# Reshaping a minibinder for a bacterial TfoX N-terminal domain-containing protein

The target, a TfoX N-terminal domain-containing protein: MDAADRLAALADALAGEPGVTPPDTSGPRRFGSRALKVDGAAFAMVVRGALVLTLPADRVAGLLADGRGGPFGGRGRPYREWVALADGEPDTDLPLAREALAFTRTRRGAVP

The starting binder: PKIDLSEAEIRAIIARIRREVEREIARTGDSNAVLERILDRYLDLFGRLLSDDSLQLYQRLFMQEIFAKYWVDN

Predicted complex (target, then binder):
């Protein structure tokens, strides 16, 4: 299952959550249209064929250590709160996406 | 030794990078290519220079106000 399909499945599963905005893939390409957002802040998107989530830094570090994802942001200088998930299925993705949604709802640094 | 920047200084950096990104997108018409170049350009520099707290704030703002805002996956 490719990353775009995984993001679509997350969007469907989370559509009922307050404030969640799905990726807009139906119209002309628009800035910011390819991210799953809560209250205007992105928490899941597809980048270079990988499903990328924002999570607390210690959670990202744990996922990297467990082999469940790779660093985001290039060669050995990763973004601390973003992880590129390993290949997976919607039922393994969804718990992590719920963590990302919760993290994004409460995170003050994501909203200036 | 790592550099501590204030929140205001980080936001000023983000605003300047955002304007650069917008100019380059307008010039080239390829937002993803611009974002990848900007990501690569600043990733190494700020990772070496900034304190952990300053880097974390930079990364949060860059991702929300620039990268996720303009990224258009096909």

Nothing here is measured in a laboratory: every structure and outcome is a computed prediction.

## Round 1

As for binder Tyr42 to Gly and Lys69 to Tyr, predicted binding ends up better. Tyr69 keeps lysine's backbone hydrogen bond to target Gly32 and adds packing against that glycine and neighbouring Phe31. Position 42 makes no steady contact either way, but may still contribute. Both replacements enter the incumbent, the best design so far.

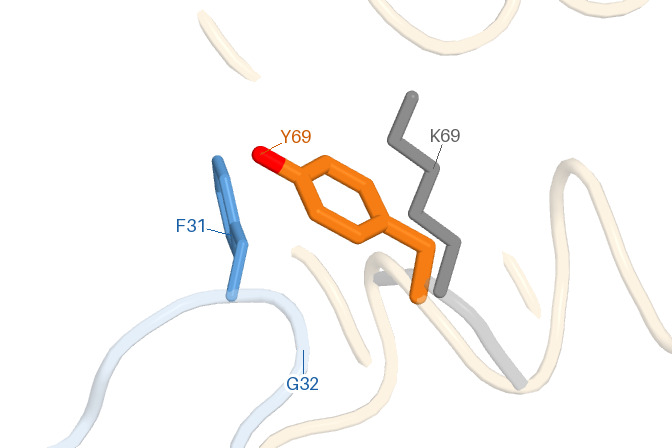
Lys69 to Tyr beside target Phe31 and Gly32, with the old side chain gray, the new orange and target residues blue. Throughout, dashed lines are the polar contacts of just the one model drawn; the text goes by what most predictions agree on, which may be fewer bonds.

## Round 2

Bearing Leu39 to Met and Gln64 to Asn, the binder is predicted to bind less strongly. Met39 keeps leucine's partners. The shorter Asn64 still hydrogen-bonds to target Ala42 and adds a bond to Ala110, but stops packing against Ala42, a possible cost.

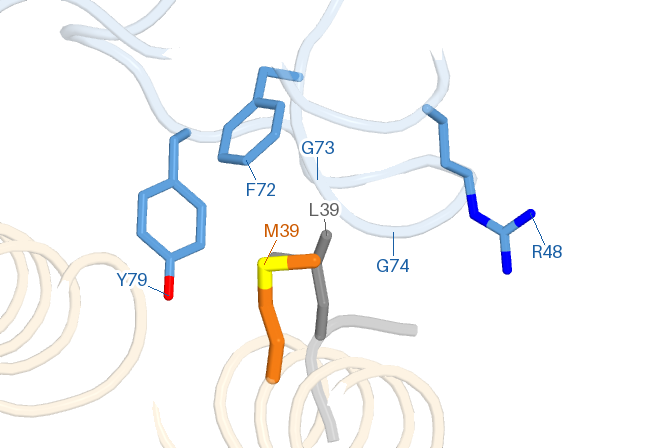
Leu39 to Met near target Phe72, Gly73 and Tyr79.

## Round 3

The binder with Leu43 to Ser and Asp73 to Pro is expected to bind about as avidly as the incumbent, which stays. Ser43 trades packing against target Tyr79 for hydrogen bonds to the Gly74 and Arg77 backbones, while Pro73 rests against target Arg34. Gains and losses may cancel.

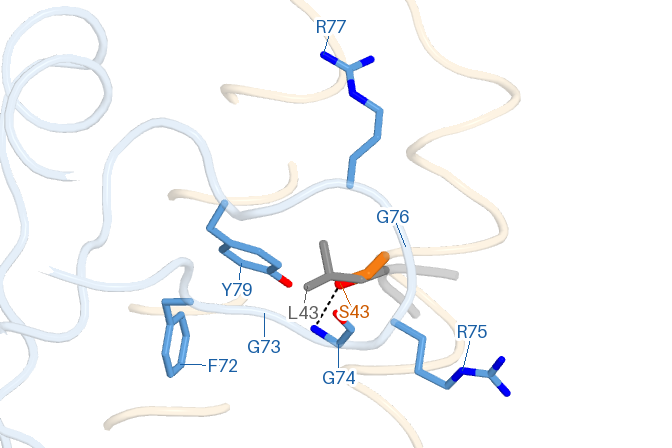
Leu43 to Ser beside target Gly74, Arg77 and Tyr79.

## Round 4

For Asp44 to Glu with Tyr58 to Arg, the prediction is greatly reduced binding. The original residues only graze the target, and the variant cannot be placed reliably, so contacts offer no explanation.

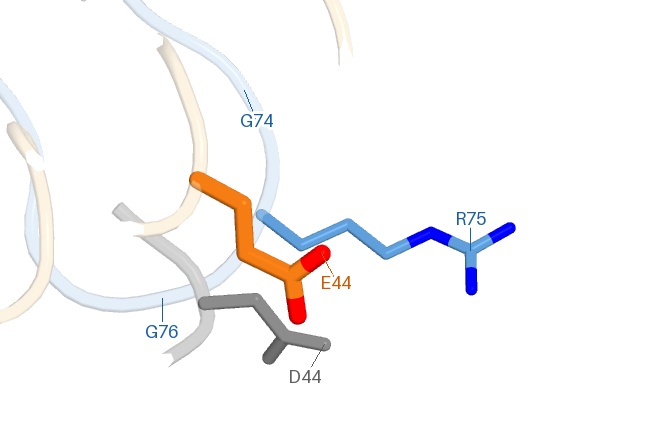
Asp44 to Glu, overlaid on the incumbent's pose, near target Gly74, Arg75 and Gly76.

## Round 5

Asp40 to Leu with Arg60 to Met is a predicted regression from the incumbent. The uncharged replacements cannot keep the salt bridges to target Arg48 and Glu81, respectively, which may explain the decline. Binder Gln59 also loses its hydrogen bond to target Arg80.

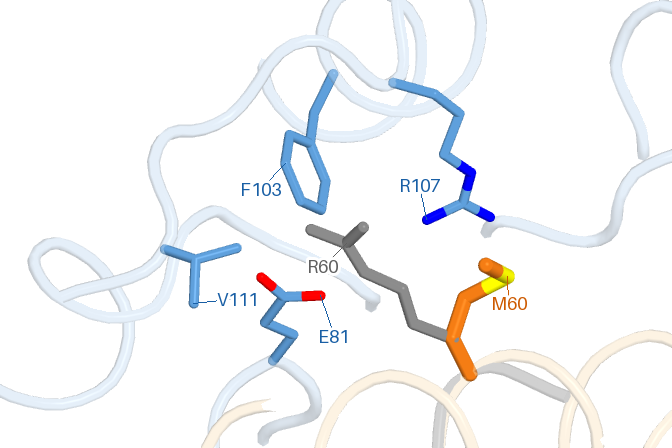
Arg60 to Met near target Glu81 and Arg107.

## Round 6

As for Ser31 to Val, Leu39 to Asn, Gly47 to Gln and Asp52 to Glu, modelled binding ends up about the same, and none is kept. Val31 still meets target Phe31, and Glu52 preserves the salt bridges to target Arg77 and Arg80. Asn39 hydrogen-bonds to target Tyr79 and Gln47 leans on target Arg77, perhaps offsetting packing lost elsewhere.

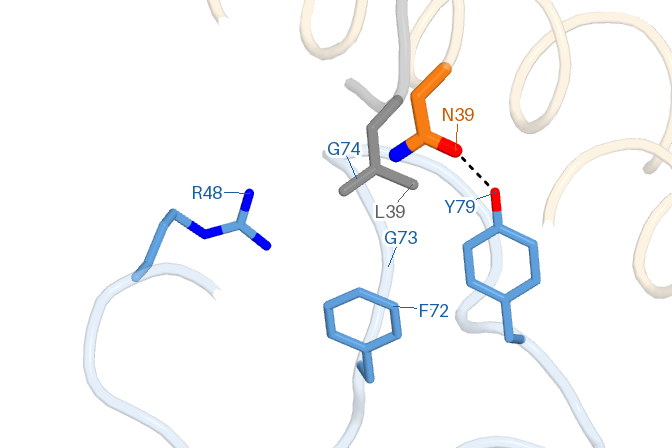
Leu39 to Asn near target Phe72 and Tyr79.

## Round 7

Bearing Gln64 to Asn and Asp73 to Asn, the binder is predicted to bind far less strongly. Asn64 keeps the hydrogen bond to target Ala42 without the packing, and Asn73 remains peripheral. These modest changes do not explain so large a drop.

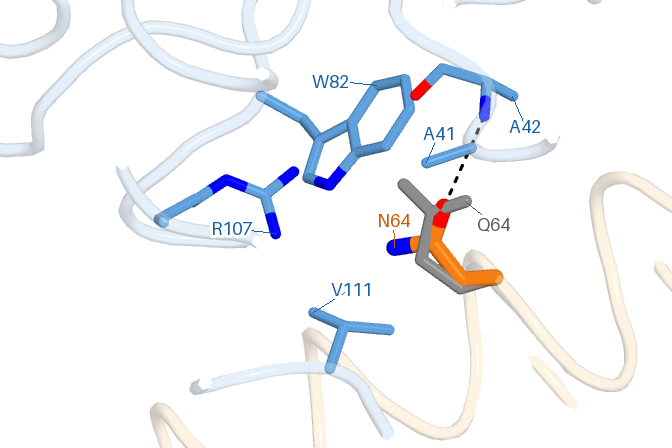
Gln64 to Asn beside target Ala41 and Ala42.

## Round 8

The binder with Leu39 to Met and Val72 to Glu is expected to bind far less avidly than the incumbent. Met39 retains leucine's partners, but Glu72 loses valine's contact with target Phe31 and its backbone hydrogen bonds to target Arg29 and Arg34. A carboxylate may suit that aromatic neighbour poorly.

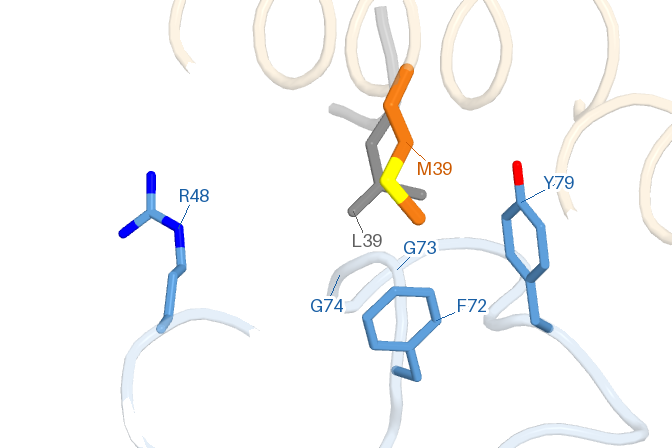
Leu39 to Met near target Phe72, Gly73 and Tyr79.

## Round 9

For Met63 to Gln with Asp73 to Glu, the prediction is sharply reduced binding, although Glu73 gains contacts. Gln63 occupies methionine's place against target Phe72, Tyr79 and Trp82. Burying a polar amide among these rings plausibly strips away its water without compensation.

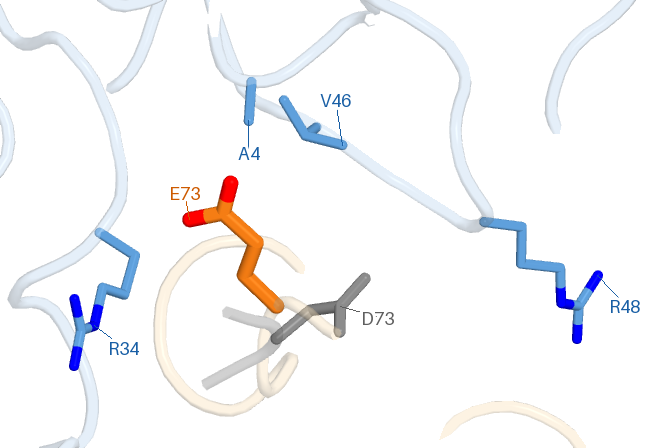
Asp73 to Glu near target Arg34, Val46 and Arg48.

## Round 10

Leu39 to Met with Leu43 to Ser is a predicted improvement on the incumbent, and both carry forward. Flexible Met39 extends its packing to target Gly74, little Ser43 packs only against target Arg77, and binder Asp40 gains a hydrogen bond to target Arg75's backbone. Neither replacement wins in its earlier pairings, suggesting that context matters.

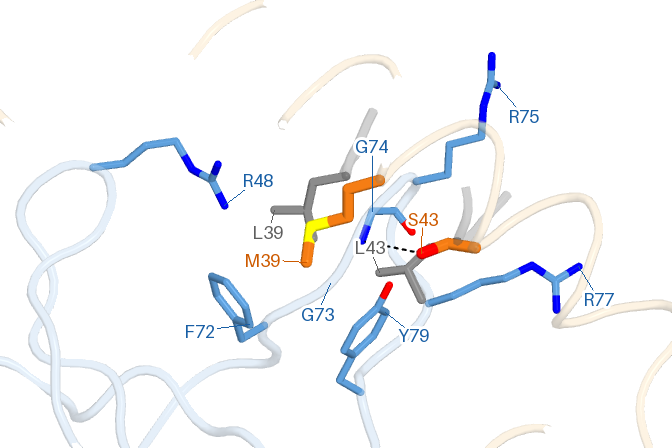
Leu43 to Ser and Leu39 to Met near target Gly74, Arg77 and Tyr79.

## Round 11

As for Ser31 to Ala and Gln64 to Asn, predicted binding ends up worse. Both side chains shrink and seem to fall short: Ala31 only brushes target Phe31, and Asn64 loses glutamine's packing and its hydrogen bond to target Ala42.

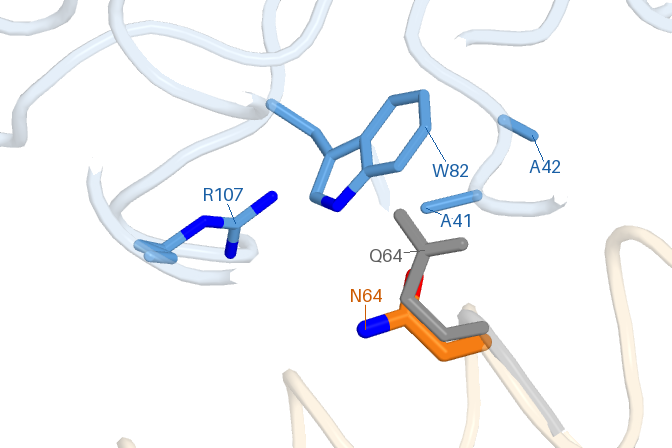
Gln64 to Asn beside target Ala41 and Ala42.

## Round 12

Bearing Asp44 to Glu, Gln64 to Asn, Tyr69 to Lys and Asp73 to Pro, the binder is predicted to bind less strongly. Glu44 gains a salt bridge to target Arg75, and Pro73 meets target Arg34. That apparently cannot offset Asn64 loosening from target Ala42 and Lys69 giving up tyrosine's packing.

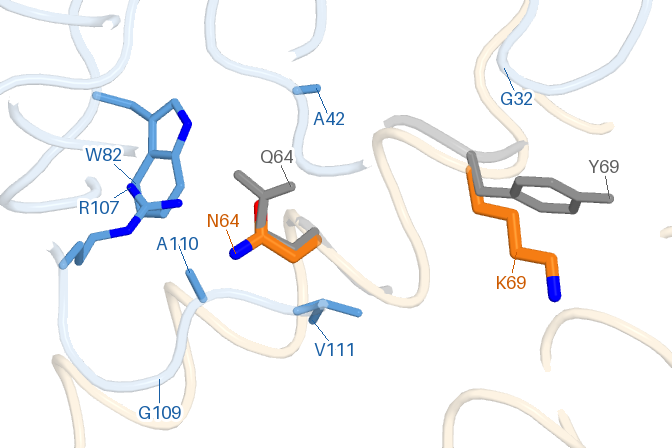
Gln64 to Asn and Tyr69 to Lys near target Ala42 and Gly32.

## Round 13

The binder with Met39 to Gln, Gln64 to Asn, Tyr69 to Lys and Asn74 to Gln is expected to bind less avidly than the incumbent. Losses are scattered: Gln39 leaves target Phe72 and Gly74, Lys69 scarcely reaches target Phe31, and Gln74 drops the hydrogen bond to target Arg29.

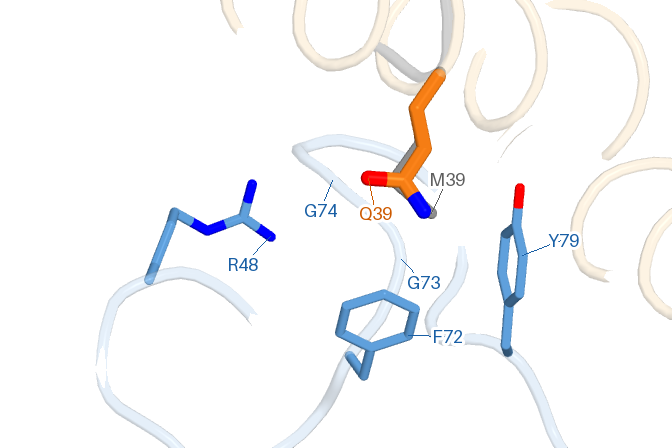
Met39 to Gln near target Phe72, Gly74 and Tyr79.

## Round 14

For Glu7 to Arg, Glu36 to Arg, Leu55 to Gln and Phe62 to Thr, the prediction is much weaker binding. Arg36 turns a salt bridge with target Arg48 into likely repulsion. Thr62 swaps packing for a hydrogen bond at target Tyr79, and binder Phe67 leaves target Met45, Val47 and Phe72. Positions 7 and 55 hardly engage.

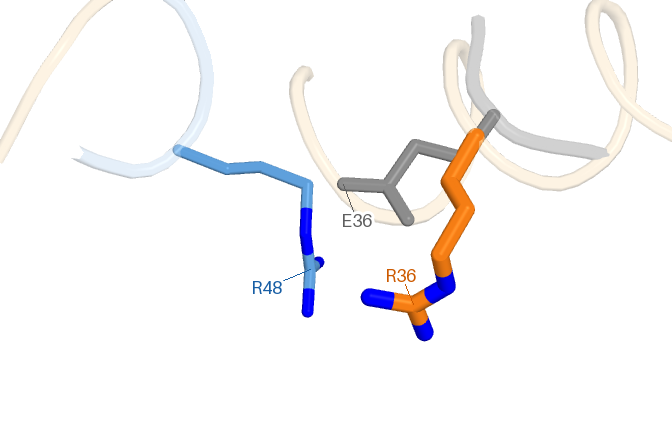
Glu36 to Arg beside target Arg48.

## Round 15

Gln59 to Asn with Tyr69 to Phe brings essentially no predicted change from the incumbent, which stays. Phe69 reproduces tyrosine's contacts, suggesting the hydroxyl is dispensable. Asn59 still lies against target Tyr79 but loses the hydrogen bond to target Arg80.

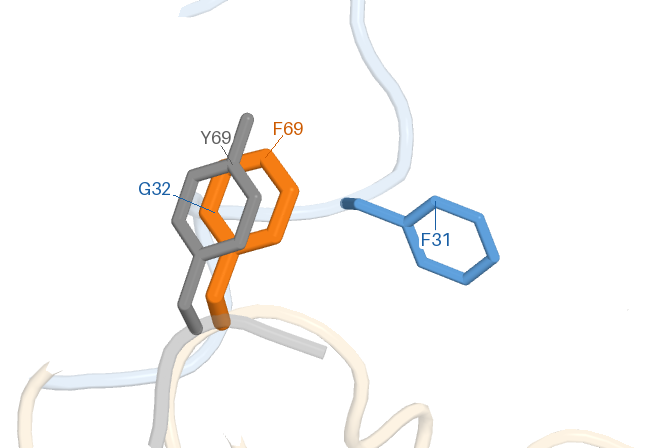
Tyr69 to Phe beside target Phe31 and Gly32.

## Round 16

As for Met39 to Gln and Ala68 to Leu, modelled binding ends up worse. Gln39 exchanges contact with target Phe72 for a hydrogen bond to target Arg48. Bulkier Leu68 reaches target Trp82 but may crowd its neighbours: binder Phe67 leaves target Met45, and binder Trp71 loses its bond to target Val46.

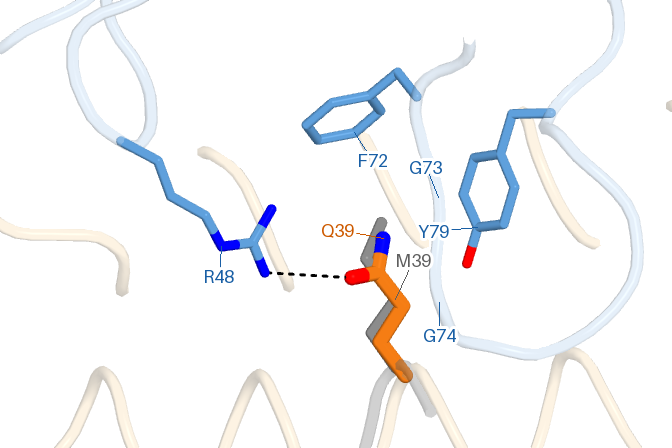
Met39 to Gln near target Arg48 and Phe72.

## Round 17

Bearing Leu55 to Gln, Gln64 to Asn, Phe67 to Ile and Asp73 to Pro, the binder is predicted to bind more strongly and becomes the incumbent. The pose shifts. Asn64 hydrogen-bonds to the backbones of target Gly40 and Ala42, Ile67 holds target Met45 and Val47, and Pro73 meets target Arg34, while Gln55 has no steady partner. Binder Arg60 and Ala68 gain hydrogen bonds to target Arg108 and Arg34. The new seating may accommodate asparagine, until now seen only in losing variants at position 64.

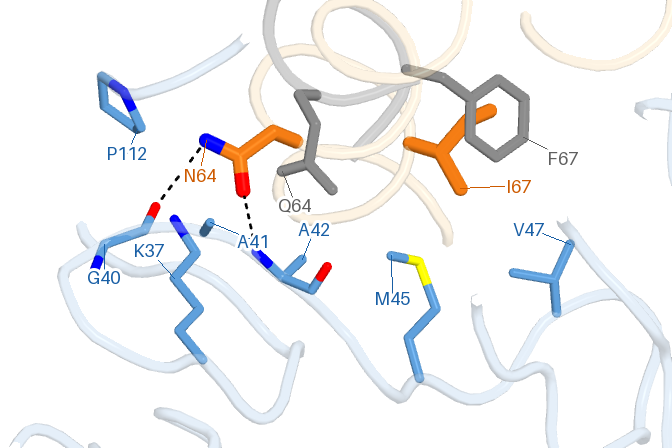
Gln64 to Asn and Phe67 to Ile near target Gly40, Ala42, Met45 and Val47.

## Round 18

The binder with Arg48 to Glu and Arg60 to Met is expected to bind about as avidly as the incumbent, which stays. Binder position 48 remains marginal. Met60 loses the salt bridge to target Glu81, but removes a like charge beside target Arg107 and contacts Val111, plausibly an even trade.

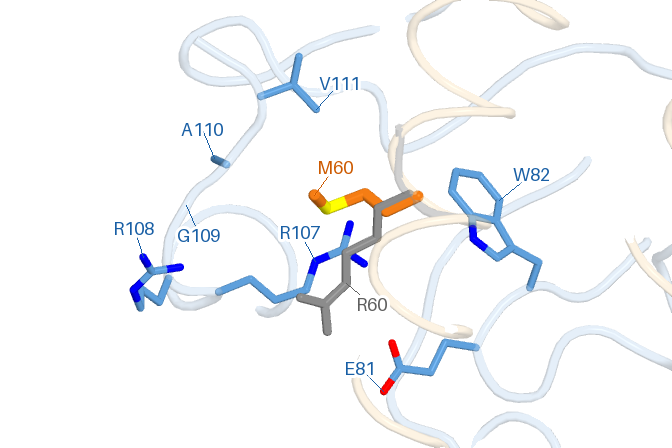
Arg60 to Met near target Glu81, Arg107 and Val111.

## What the target wants

The best design comes from round 17 and is predicted to bind far better than the start, with a confidently modelled interface. It carries Met39, Gly42, Ser43, Gln55, Asn64, Ile67, Tyr69 and Pro73.

Its sequence: PKIDLSEAEIRAIIARIRREVEREIARTGDSNAVLERIMDRGSDLFGRLLSDDSQQLYQRLFMNEIIAYYWVPN

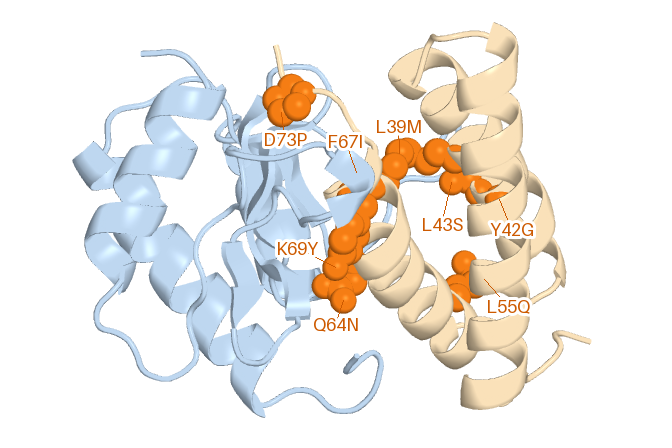
The final complex, with the target pale blue, the binder pale orange and the changed side chains as orange spheres.

Because replacements come in groups, preferences at single positions are inferences. The predictions favor a nonpolar centre: binder Met63 against target Phe72, Tyr79 and Trp82, Met39 along target residues 72 to 74, and Ile67 with a small Ala68 over target Met45. Nearby, they favor an aromatic ring at binder position 69 and valine at 72.

Around that centre, they favor acidic binder residues at 36, 40 and 52 facing target Arg48, Arg75 and Arg80. Short polar side chains at binder positions 43 and 64 can hydrogen-bond to the target's backbone, but succeed only in certain combinations. Binder position 60 appears to accept arginine or methionine in the final pose.

The changes to avoid, each seen in a design predicted to bind worse, are a positive charge at binder position 36, leucine at 40 or 68, a polar amide at 63, lysine at 69 and an acid at 72.